# Substitutions in a minibinder against the mycobacterial 27 kDa antigen Cfp30B

Target, Cfp30B from Mycobacterium: MIGEAGSPVWHQLTTRDYRSVIDFYRQVFGWRTEQISDTDEFCYTTAWFDDQQLLGVMDGSSCLPEGVPSNWTIFFGAEDVDETLRVICDNGGSVVRAAENTPYGRLAAAADPMGVVFNLSSLQA

Starting binder: ERRPRSSPRERIRILLMVLMMSLWQFYTYFRRFAEEYASADPAARDPAAARLERFFRRFIRFIRAILKQILELMARQ

Structure prediction before any mutation:
């Protein structure tokens, strides 16, 4: 269920092939998309699942560093981000970016024991 | 079929979220490149510095583009 602890609360695809990858996912999954921004410098599209927007696709051509491939990034929800980070560390993970408050909740970045990075976001409104 | 649409306020909220996430990601990439520079052999140091500088310039331009969209939407409210 969206919004529960550990559930994915946002996904972002940052891509050098913005238009073609959106067409791909429309073909594969039938995504209902909405363009949020469509300028020469910045393109962003979201996908709707019923009455919720749960992911975005960002044109990464100007923001992805050299050598960094197009990628999916995920945010898992946590009721208490600081406690979740402690549990992650207790289970062999690590903190990649310390928790900080933002207008969109408390955010952090962590890695699993194999070094795979994922993000945390608080579940509060 | 009803076509989903964000209100202008919801679009601004999404763009502010994207701005925040982009700044969040910038720190991660910047730290990686700064560590590469700091650990580079003398012969590799100038290329590493050039890559860091190009990344910073491209990212600033990208952030300005997001901010421009936000400001244009806010001006219409």
């Amino acid at each position: 269920m969206i919004g529960e602890a550990g559930s994915p609360v946002w996904h972002q695809l940052t891509t050098r092939d913005y238009r073609s990858v959106i067409d791909f996912y429309r073909q594969v999954f039938g995504w209902r998309t909405e363009q949020i921004s469509d300028t020469d410098e910045f393109c962003y599209t979201t996908a709707w699942f019923d009455d919720q927007q749960l992911l975005g696709v960002m044109d990464g051509s100007s923001c992805l560093p050299e050598g960094v491939p197009s990628n999916w990034t995920i945010f898992f929800g946590a009721e208490d981000v600081d406690e979740t980070l402690r549990v992650i560390c207790d289970n062999g993970g690590s903190v990649v970016r310390a928790a900080e408050n933002t207008p969109y909740g408390r955010l952090a970045a962590a890695a699993d024991p194999m070094g795979v990075v994922f993000n945390l976001s608080s579940l509060q409104a | 079929e009803r076509r989903p649409r964000s209100s202008p306020r919801e679009r601004i909220r999404i763009l502010l979220m994207v701005l925040m996430m982009s700044l969040w990601q910038f720190y991660t990439y910047f730290r990686r490149f700064a560590e590469e520079y700091a650990s580079a052999d003398p012969a590799a140091r100038d290329p590493a510095a050039a890559r860091l500088e190009r990344f910073f310039r491209r990212f600033i331009r990208f952030i300005r583009a997001i901010l421009k969209q936000i400001l244009e939407l806010m001006a219409r409210q």

All structures and outcomes described here were computed, and none was confirmed by experiment.

## 1. R5I and I66F

The R5I/I66F mutant was predicted to bind worse than the starting design, which remained the baseline. Binder loop residue R5 had only grazed target E34 and W48, and isoleucine grazed E34 alone. In helix 2, F66 lay against target F42 as I66 had. These small differences did not explain the decline.

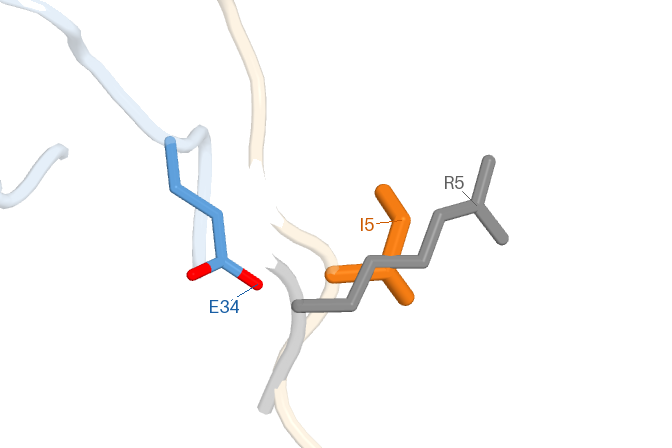
R5I near target E34, with the old side chain in gray, the new one in orange and the target in blue. The close-ups each come from a single predicted structure, whose polar contacts are dashed; the text follows the consensus of the predictions, so the two can differ.

## 2. M17Y and R58Q

Predicted affinity following M17Y and R58Q was lower. In helix 1, tyrosine preserved the methionine's contact with target W10. In helix 2, Q58 exchanged the arginine's hydrogen bond to the backbone of target S61 for bonds to the backbone of S62 and L64, and rested against S62 and C63. The added contacts brought no net benefit, and neither substitution was kept.

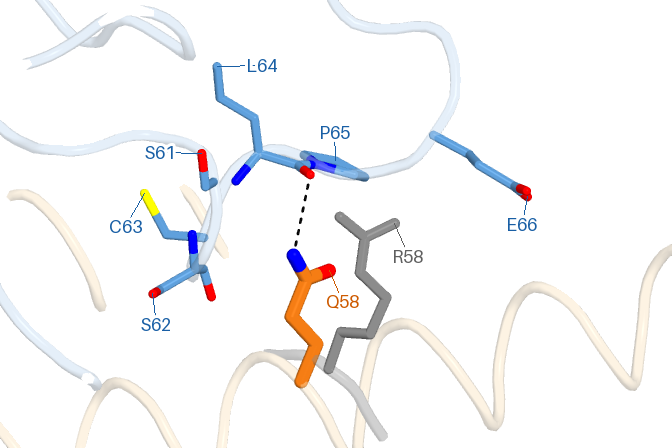
R58Q beside the target loop from S61 to E66.

## 3. V18E and R32F

Built from the baseline, the V18E/R32F mutant was modelled as the weaker binder. In helix 1, E18 retained the valine's contacts with target F42 and Y44, reached M58 and hydrogen-bonded to Q12. Burying a carboxylate among largely nonpolar groups may have cost more than that bond returned. R32F also removed a marginal contact with target V68.

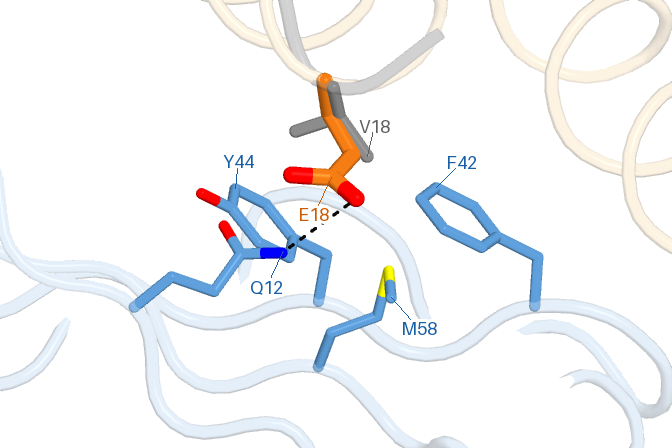
V18E among target Q12, F42, Y44 and M58.

## 4. Y27K and F62M

Together, Y27K and F62M were expected to come out ahead of the baseline. Binder Y27, in helix 1, had leaned on target R97. Lysine instead formed a salt bridge with target E100, despite the like charge of R97 nearby. In helix 2, M62 kept the phenylalanine's contacts with target F42, M58 and C63 and added S62. The new charge pair, the more flexible hydrophobic side chain or both could have helped. Both substitutions were carried forward.

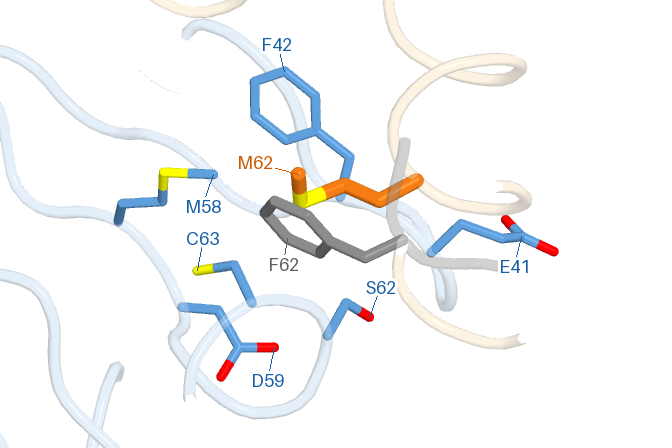
F62M with target E41, F42, M58, S62 and C63.

## 5. E10R and I14V

For the E10R/I14V mutant, the computed verdict was a roughly equivalent binder. In helix 1, E10 had made no persistent contact, whereas arginine reached target W48 and Q53. Shortening binder I14 to valine preserved contact with target Y44 but gave up I36 and T46. A gain may have offset a loss, and the baseline was retained.

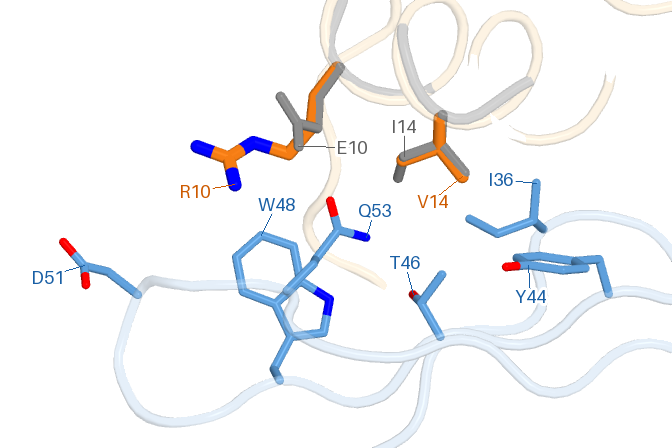
I14V and E10R with target I36, Y44, T46, W48 and Q53.

## 6. I14L and T28G

The I14L/T28G mutant was predicted to bind better. L14 still touched target I36 and T46 but met W10 in place of Y44, suggesting that leucine's branching suited this surface. Further along helix 1, G28 gave up the threonine's hydrogen bond to target R97, while binder K27 no longer lay close to that arginine, possibly easing repulsion. Both substitutions entered the baseline, their separate contributions unresolved.

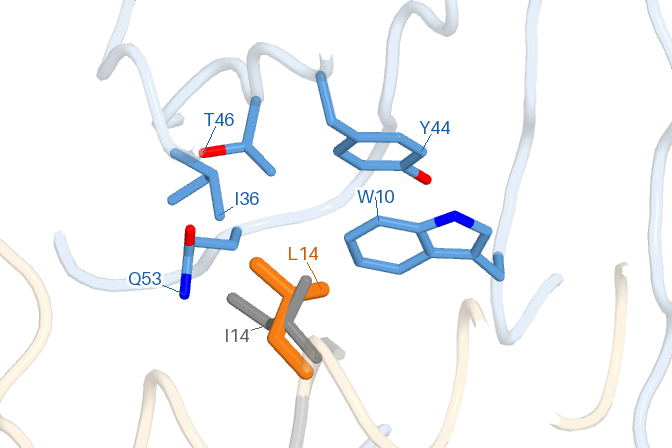
I14L with target W10, I36, Y44, T46 and Q53.

## 7. W24K and F55D

Computed affinity following W24K and F55D was far lower. Binder W24, in helix 1, had nestled among target F75, R97, E100, L107, A108, A109 and N119. Lysine formed a salt bridge with target E100 and a hydrogen bond to the A98 backbone but abandoned most of that packing. In helix 2, D55 lost the phenylalanine's contacts with target C63 and L64 and, although bonded to the E66 backbone, sat near that residue's negative charge. Losing either aromatic ring could have been costly.

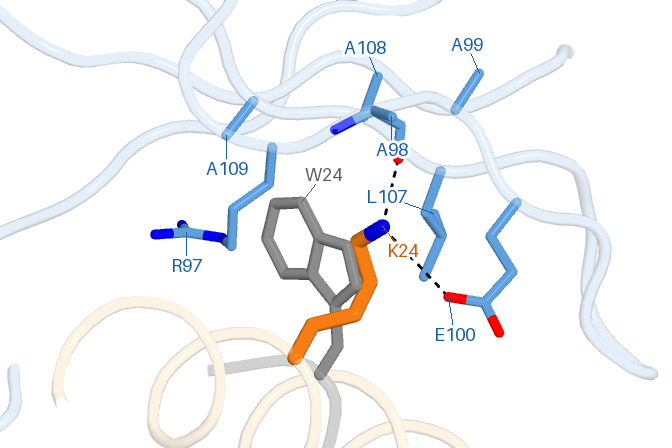
W24K beside target residues R97 to E100 and L107 to A109.

## 8. V18F and I66H

The V18F/I66H mutant was modelled as a much weaker binder than the baseline. F18 left target F42 and M58 and extended toward W10, Q12, T46 and G56. Binder L14 simultaneously lost target W10 and T46, suggesting that the ring crowded its neighbour. H66 kept target F42 and added Y44, although a polar side chain there may also have carried a cost.

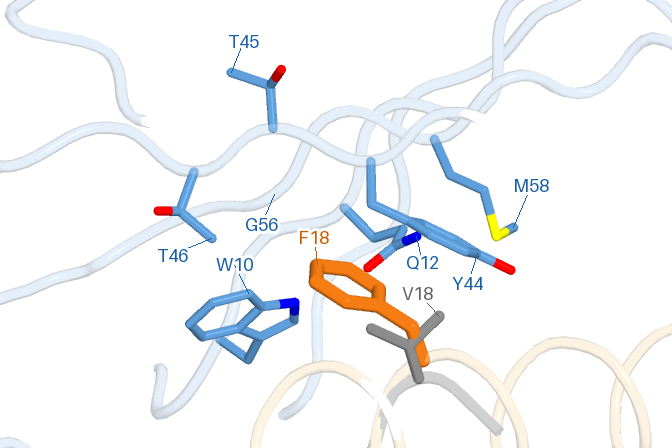
V18F with target W10, Q12, Y44, T46, G56 and M58.

## 9. K27P and F33Y

K27P with F33Y was expected to fall behind the baseline. P27 touched target R97 but forfeited the salt bridge to E100, and binder W24 lost its hydrogen bond to the same glutamate. Proline, lacking an amide hydrogen, may also have strained helix 1. Y33 gained contact with target P65 and a hydrogen bond to the E66 backbone, which did not rescue the pair.

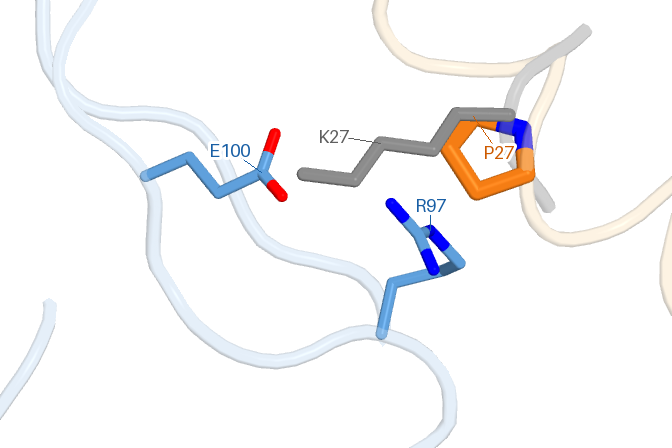
K27P beside target R97 and E100.

## 10. V18F and M62Y

For the V18F/M62Y mutant, the prediction was a severely impaired binder. F18 kept the valine's partners and added target Q12, but binder L14 lost target W10, I36 and T46. Y62 retained the methionine's contacts except target S62. The repeated disturbance of L14 pointed to excess bulk at binder position 18, although V18F was not tested alone.

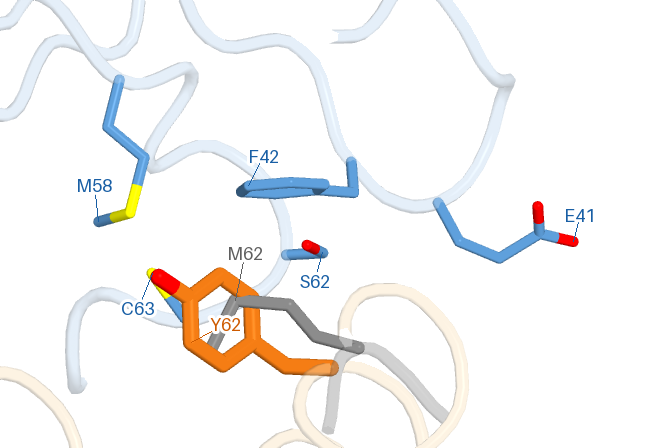
M62Y with target E41, F42, M58, S62 and C63.

## 11. S6R and R13I

The S6R/R13I mutant was predicted to bind less well. Binder loop residue S6 had hydrogen-bonded to target E34 through both backbone and side chain, and arginine replaced this arrangement with a salt bridge. R13I removed only a faint contact between helix 1 and target Y104. The compact serine may have anchored the loop better than a long, mobile side chain.

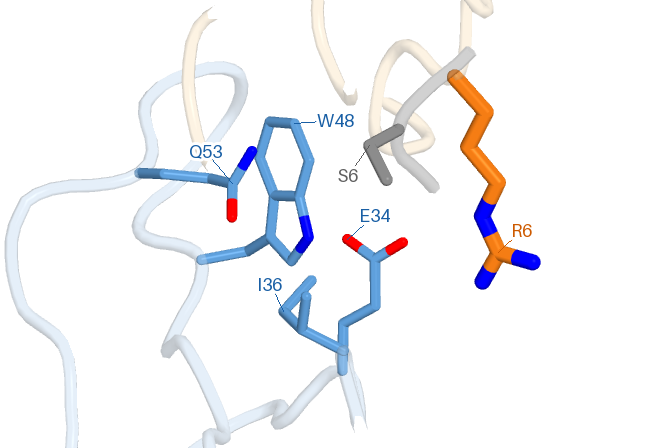
S6R with target E34, I36, W48 and Q53.

## 12. V18Y and S22E

Modelled affinity following V18Y and S22E fell sharply. Y18 gained target Q12 but lost F42, and binder L14 was again disturbed, losing target I36 and T46. One helical turn away, S22 had only skimmed target M58, whereas glutamate hydrogen-bonded to Q12 and touched C63. Crowding by the ring and partial burial of the charge were both plausible causes.

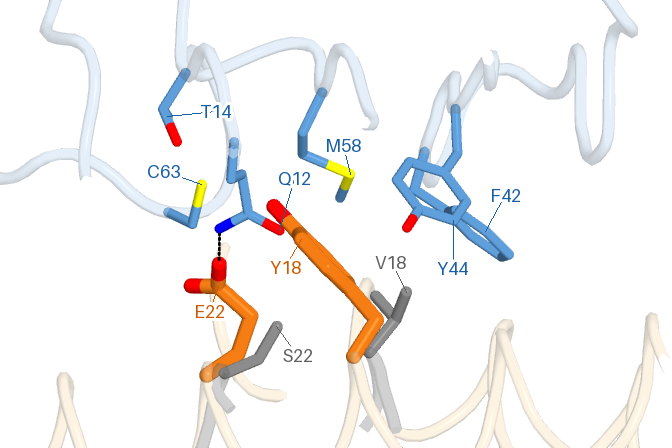
V18Y and S22E with target Q12, F42, Y44, M58 and C63.

## 13. W24S and M62T

Derived from the baseline, the W24S/M62T mutant was the weaker binder in the prediction. S24 hydrogen-bonded to target R97 but made none of the tryptophan's packing contacts. T62 likewise exchanged packing against target F42, M58, S62 and C63 for hydrogen bonds to S62 and the E41 backbone. Small polar groups appeared to compensate poorly for the lost nonpolar surface.

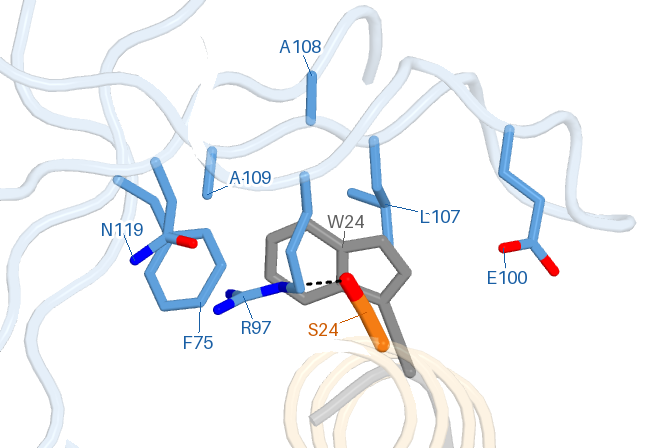
W24S with target F75, R97, E100, L107, A108, A109 and N119.

## 14. R11L and K27P

R11L combined with K27P was expected to trail the baseline. In helix 1, L11 kept the arginine's contact with target I36 but could not form its salt bridge to E34. P27 again lost the bridge to target E100, and the hydrogen bond from binder W24 went with it. Both mutants containing K27P thus fared worse, consistent with a preference for lysine over proline there.

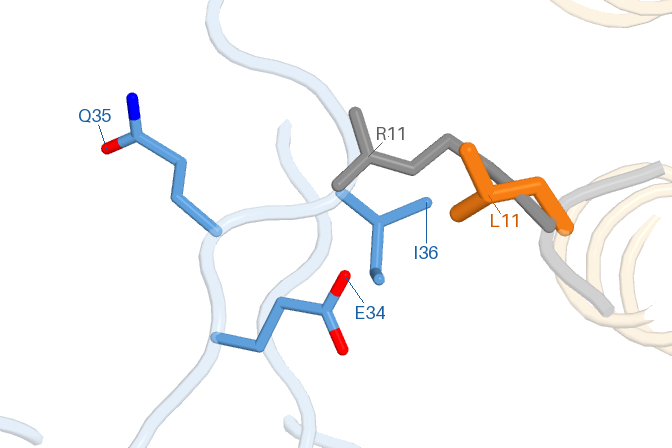
R11L beside target E34, Q35 and I36.

## 15. P4G and Y37I

For the P4G/Y37I mutant, the computed verdict was an improved binder. G4 largely relinquished the proline's contact with target W48, but binder E1 gained a backbone-to-backbone hydrogen bond with target D51, and binder R2 settled against target R32 despite their like charges. Glycine may have freed the N-terminal loop to follow the target surface. Binder position 37 made no lasting contact before or after, though an indirect effect remained possible. Both substitutions were carried forward.

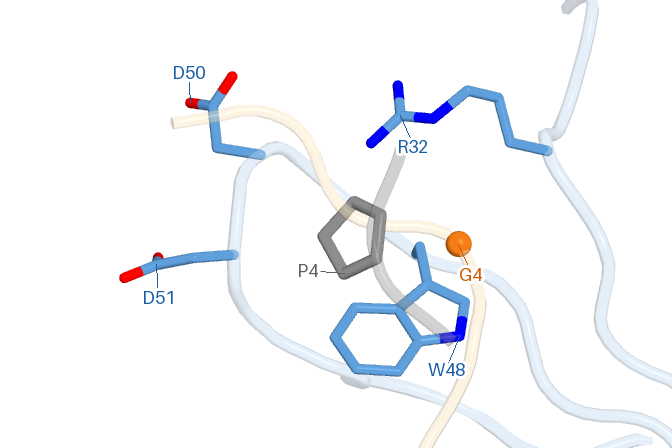
P4G with target R32, W48, D50 and D51.

## 16. R51A and M62Y

The R51A/M62Y mutant was predicted to bind worse. In helix 2, alanine removed most of the contact between R51 and target E66. Y62 touched the same residues as methionine, but binder F55 lost target C63, and the hydrogen bond from binder R58 moved from the backbone of target S61 to that of L64. Either substitution may have unsettled the fit along this target loop.

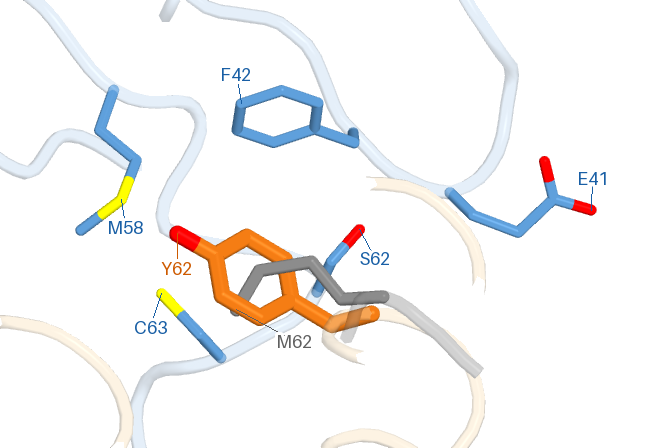
M62Y beside target E41, F42, M58, S62 and C63.

## 17. E1P and F33Y

Predicted affinity following E1P and F33Y was essentially unchanged. P1 lost the backbone hydrogen bond to target D51, while Y33 rested on target P65 as phenylalanine had. Unless their effects cancelled, neither the terminal bond nor the added hydroxyl mattered much. The baseline was retained.

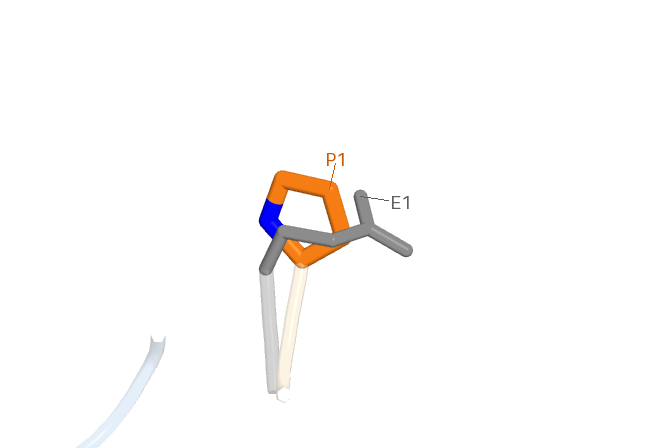
E1P, with no target residue near enough to be drawn.

## 18. W24Y and Y29P

Relative to the baseline, the W24Y/Y29P mutant was modelled as the weaker binder. Y24 preserved part of the tryptophan's packing and hydrogen-bonded to the backbone of target R97, A98 and A109, but no longer reached F75 or N119. P29 kept target P65 and lost V68. The smaller ring, a proline within helix 1 or both could have been responsible.

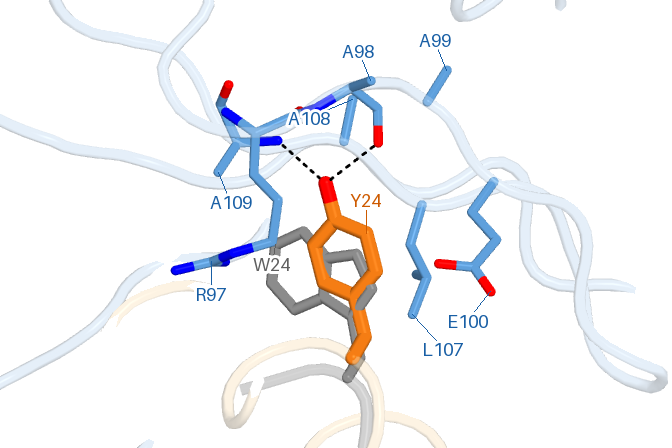
W24Y beside target residues R97 to E100 and L107 to A109.

## 19. R3G and Y29G

R3G with Y29G was expected to come out far behind the baseline. Binder R3 had lain against target W48 and D51 while its backbone hydrogen-bonded to target R32 and D50. With glycine, only glancing contacts remained, and binder E1 and R2 also disengaged. G29 lost the tyrosine's contacts with target P65 and V68. The large decline may have reflected loosening at two separate sites.

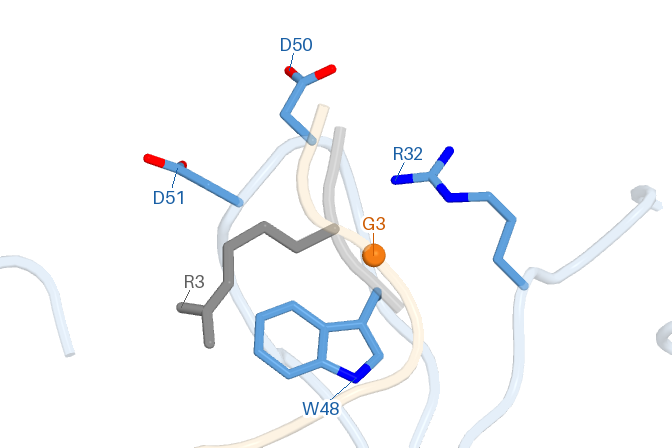
R3G with target R32, W48, D50 and D51.

## Final design

The best design carried P4G, I14L, Y27K, T28G, Y37I and F62M. It was predicted to bind far better than the starting design, and its interface was modelled with confidence.

Final binder: ERRGRSSPRERIRLLLMVLMMSLWQFKGYFRRFAEEIASADPAARDPAAARLERFFRRFIRMIRAILKQILELMARQ

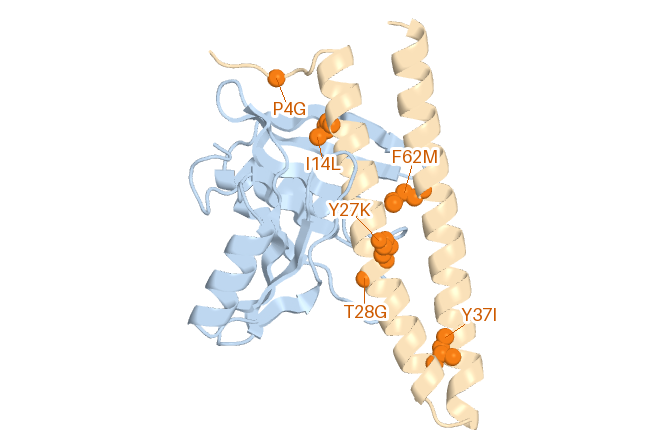
The final complex, with the target in pale blue, the binder in pale orange and side chains that differ from the start as orange spheres.

## What the predictions favored

Because substitutions came in pairs, preferences at single positions were inferred. The predictions favored a hydrophobic core with closely matched side-chain sizes. On binder helix 1, this meant tryptophan at 24 for the pocket around target F75 and L107, a small nonpolar valine at 18 against target F42 and Y44, and leucine at 14 against target W10, I36 and T46. Flexible M62 on helix 2 suited target F42, M58 and C63, while the binder's aromatic Y29 and F55 covered the target loop around P65. Binder L15, L16, M20 and M21 also lined the interface but were never varied.

Around this core, the favored design placed positive side chains at 11, 27 and 54 opposite target E34, E100 and E66, respectively, although position 54 went untested. Its N-terminal loop combined serine at 6 for hydrogen bonding to target E34, glycine at 4 for flexibility and arginine at 3 against target W48 and D51.

The predictions argued against aromatic or acidic residues at binder position 18, replacing W24, tyrosine or threonine at 62, aspartate at 55, proline at 27 or 29, and stripping the side chains from 3 and 29. New hydrogen bonds and salt bridges generally did not make up for lost core packing.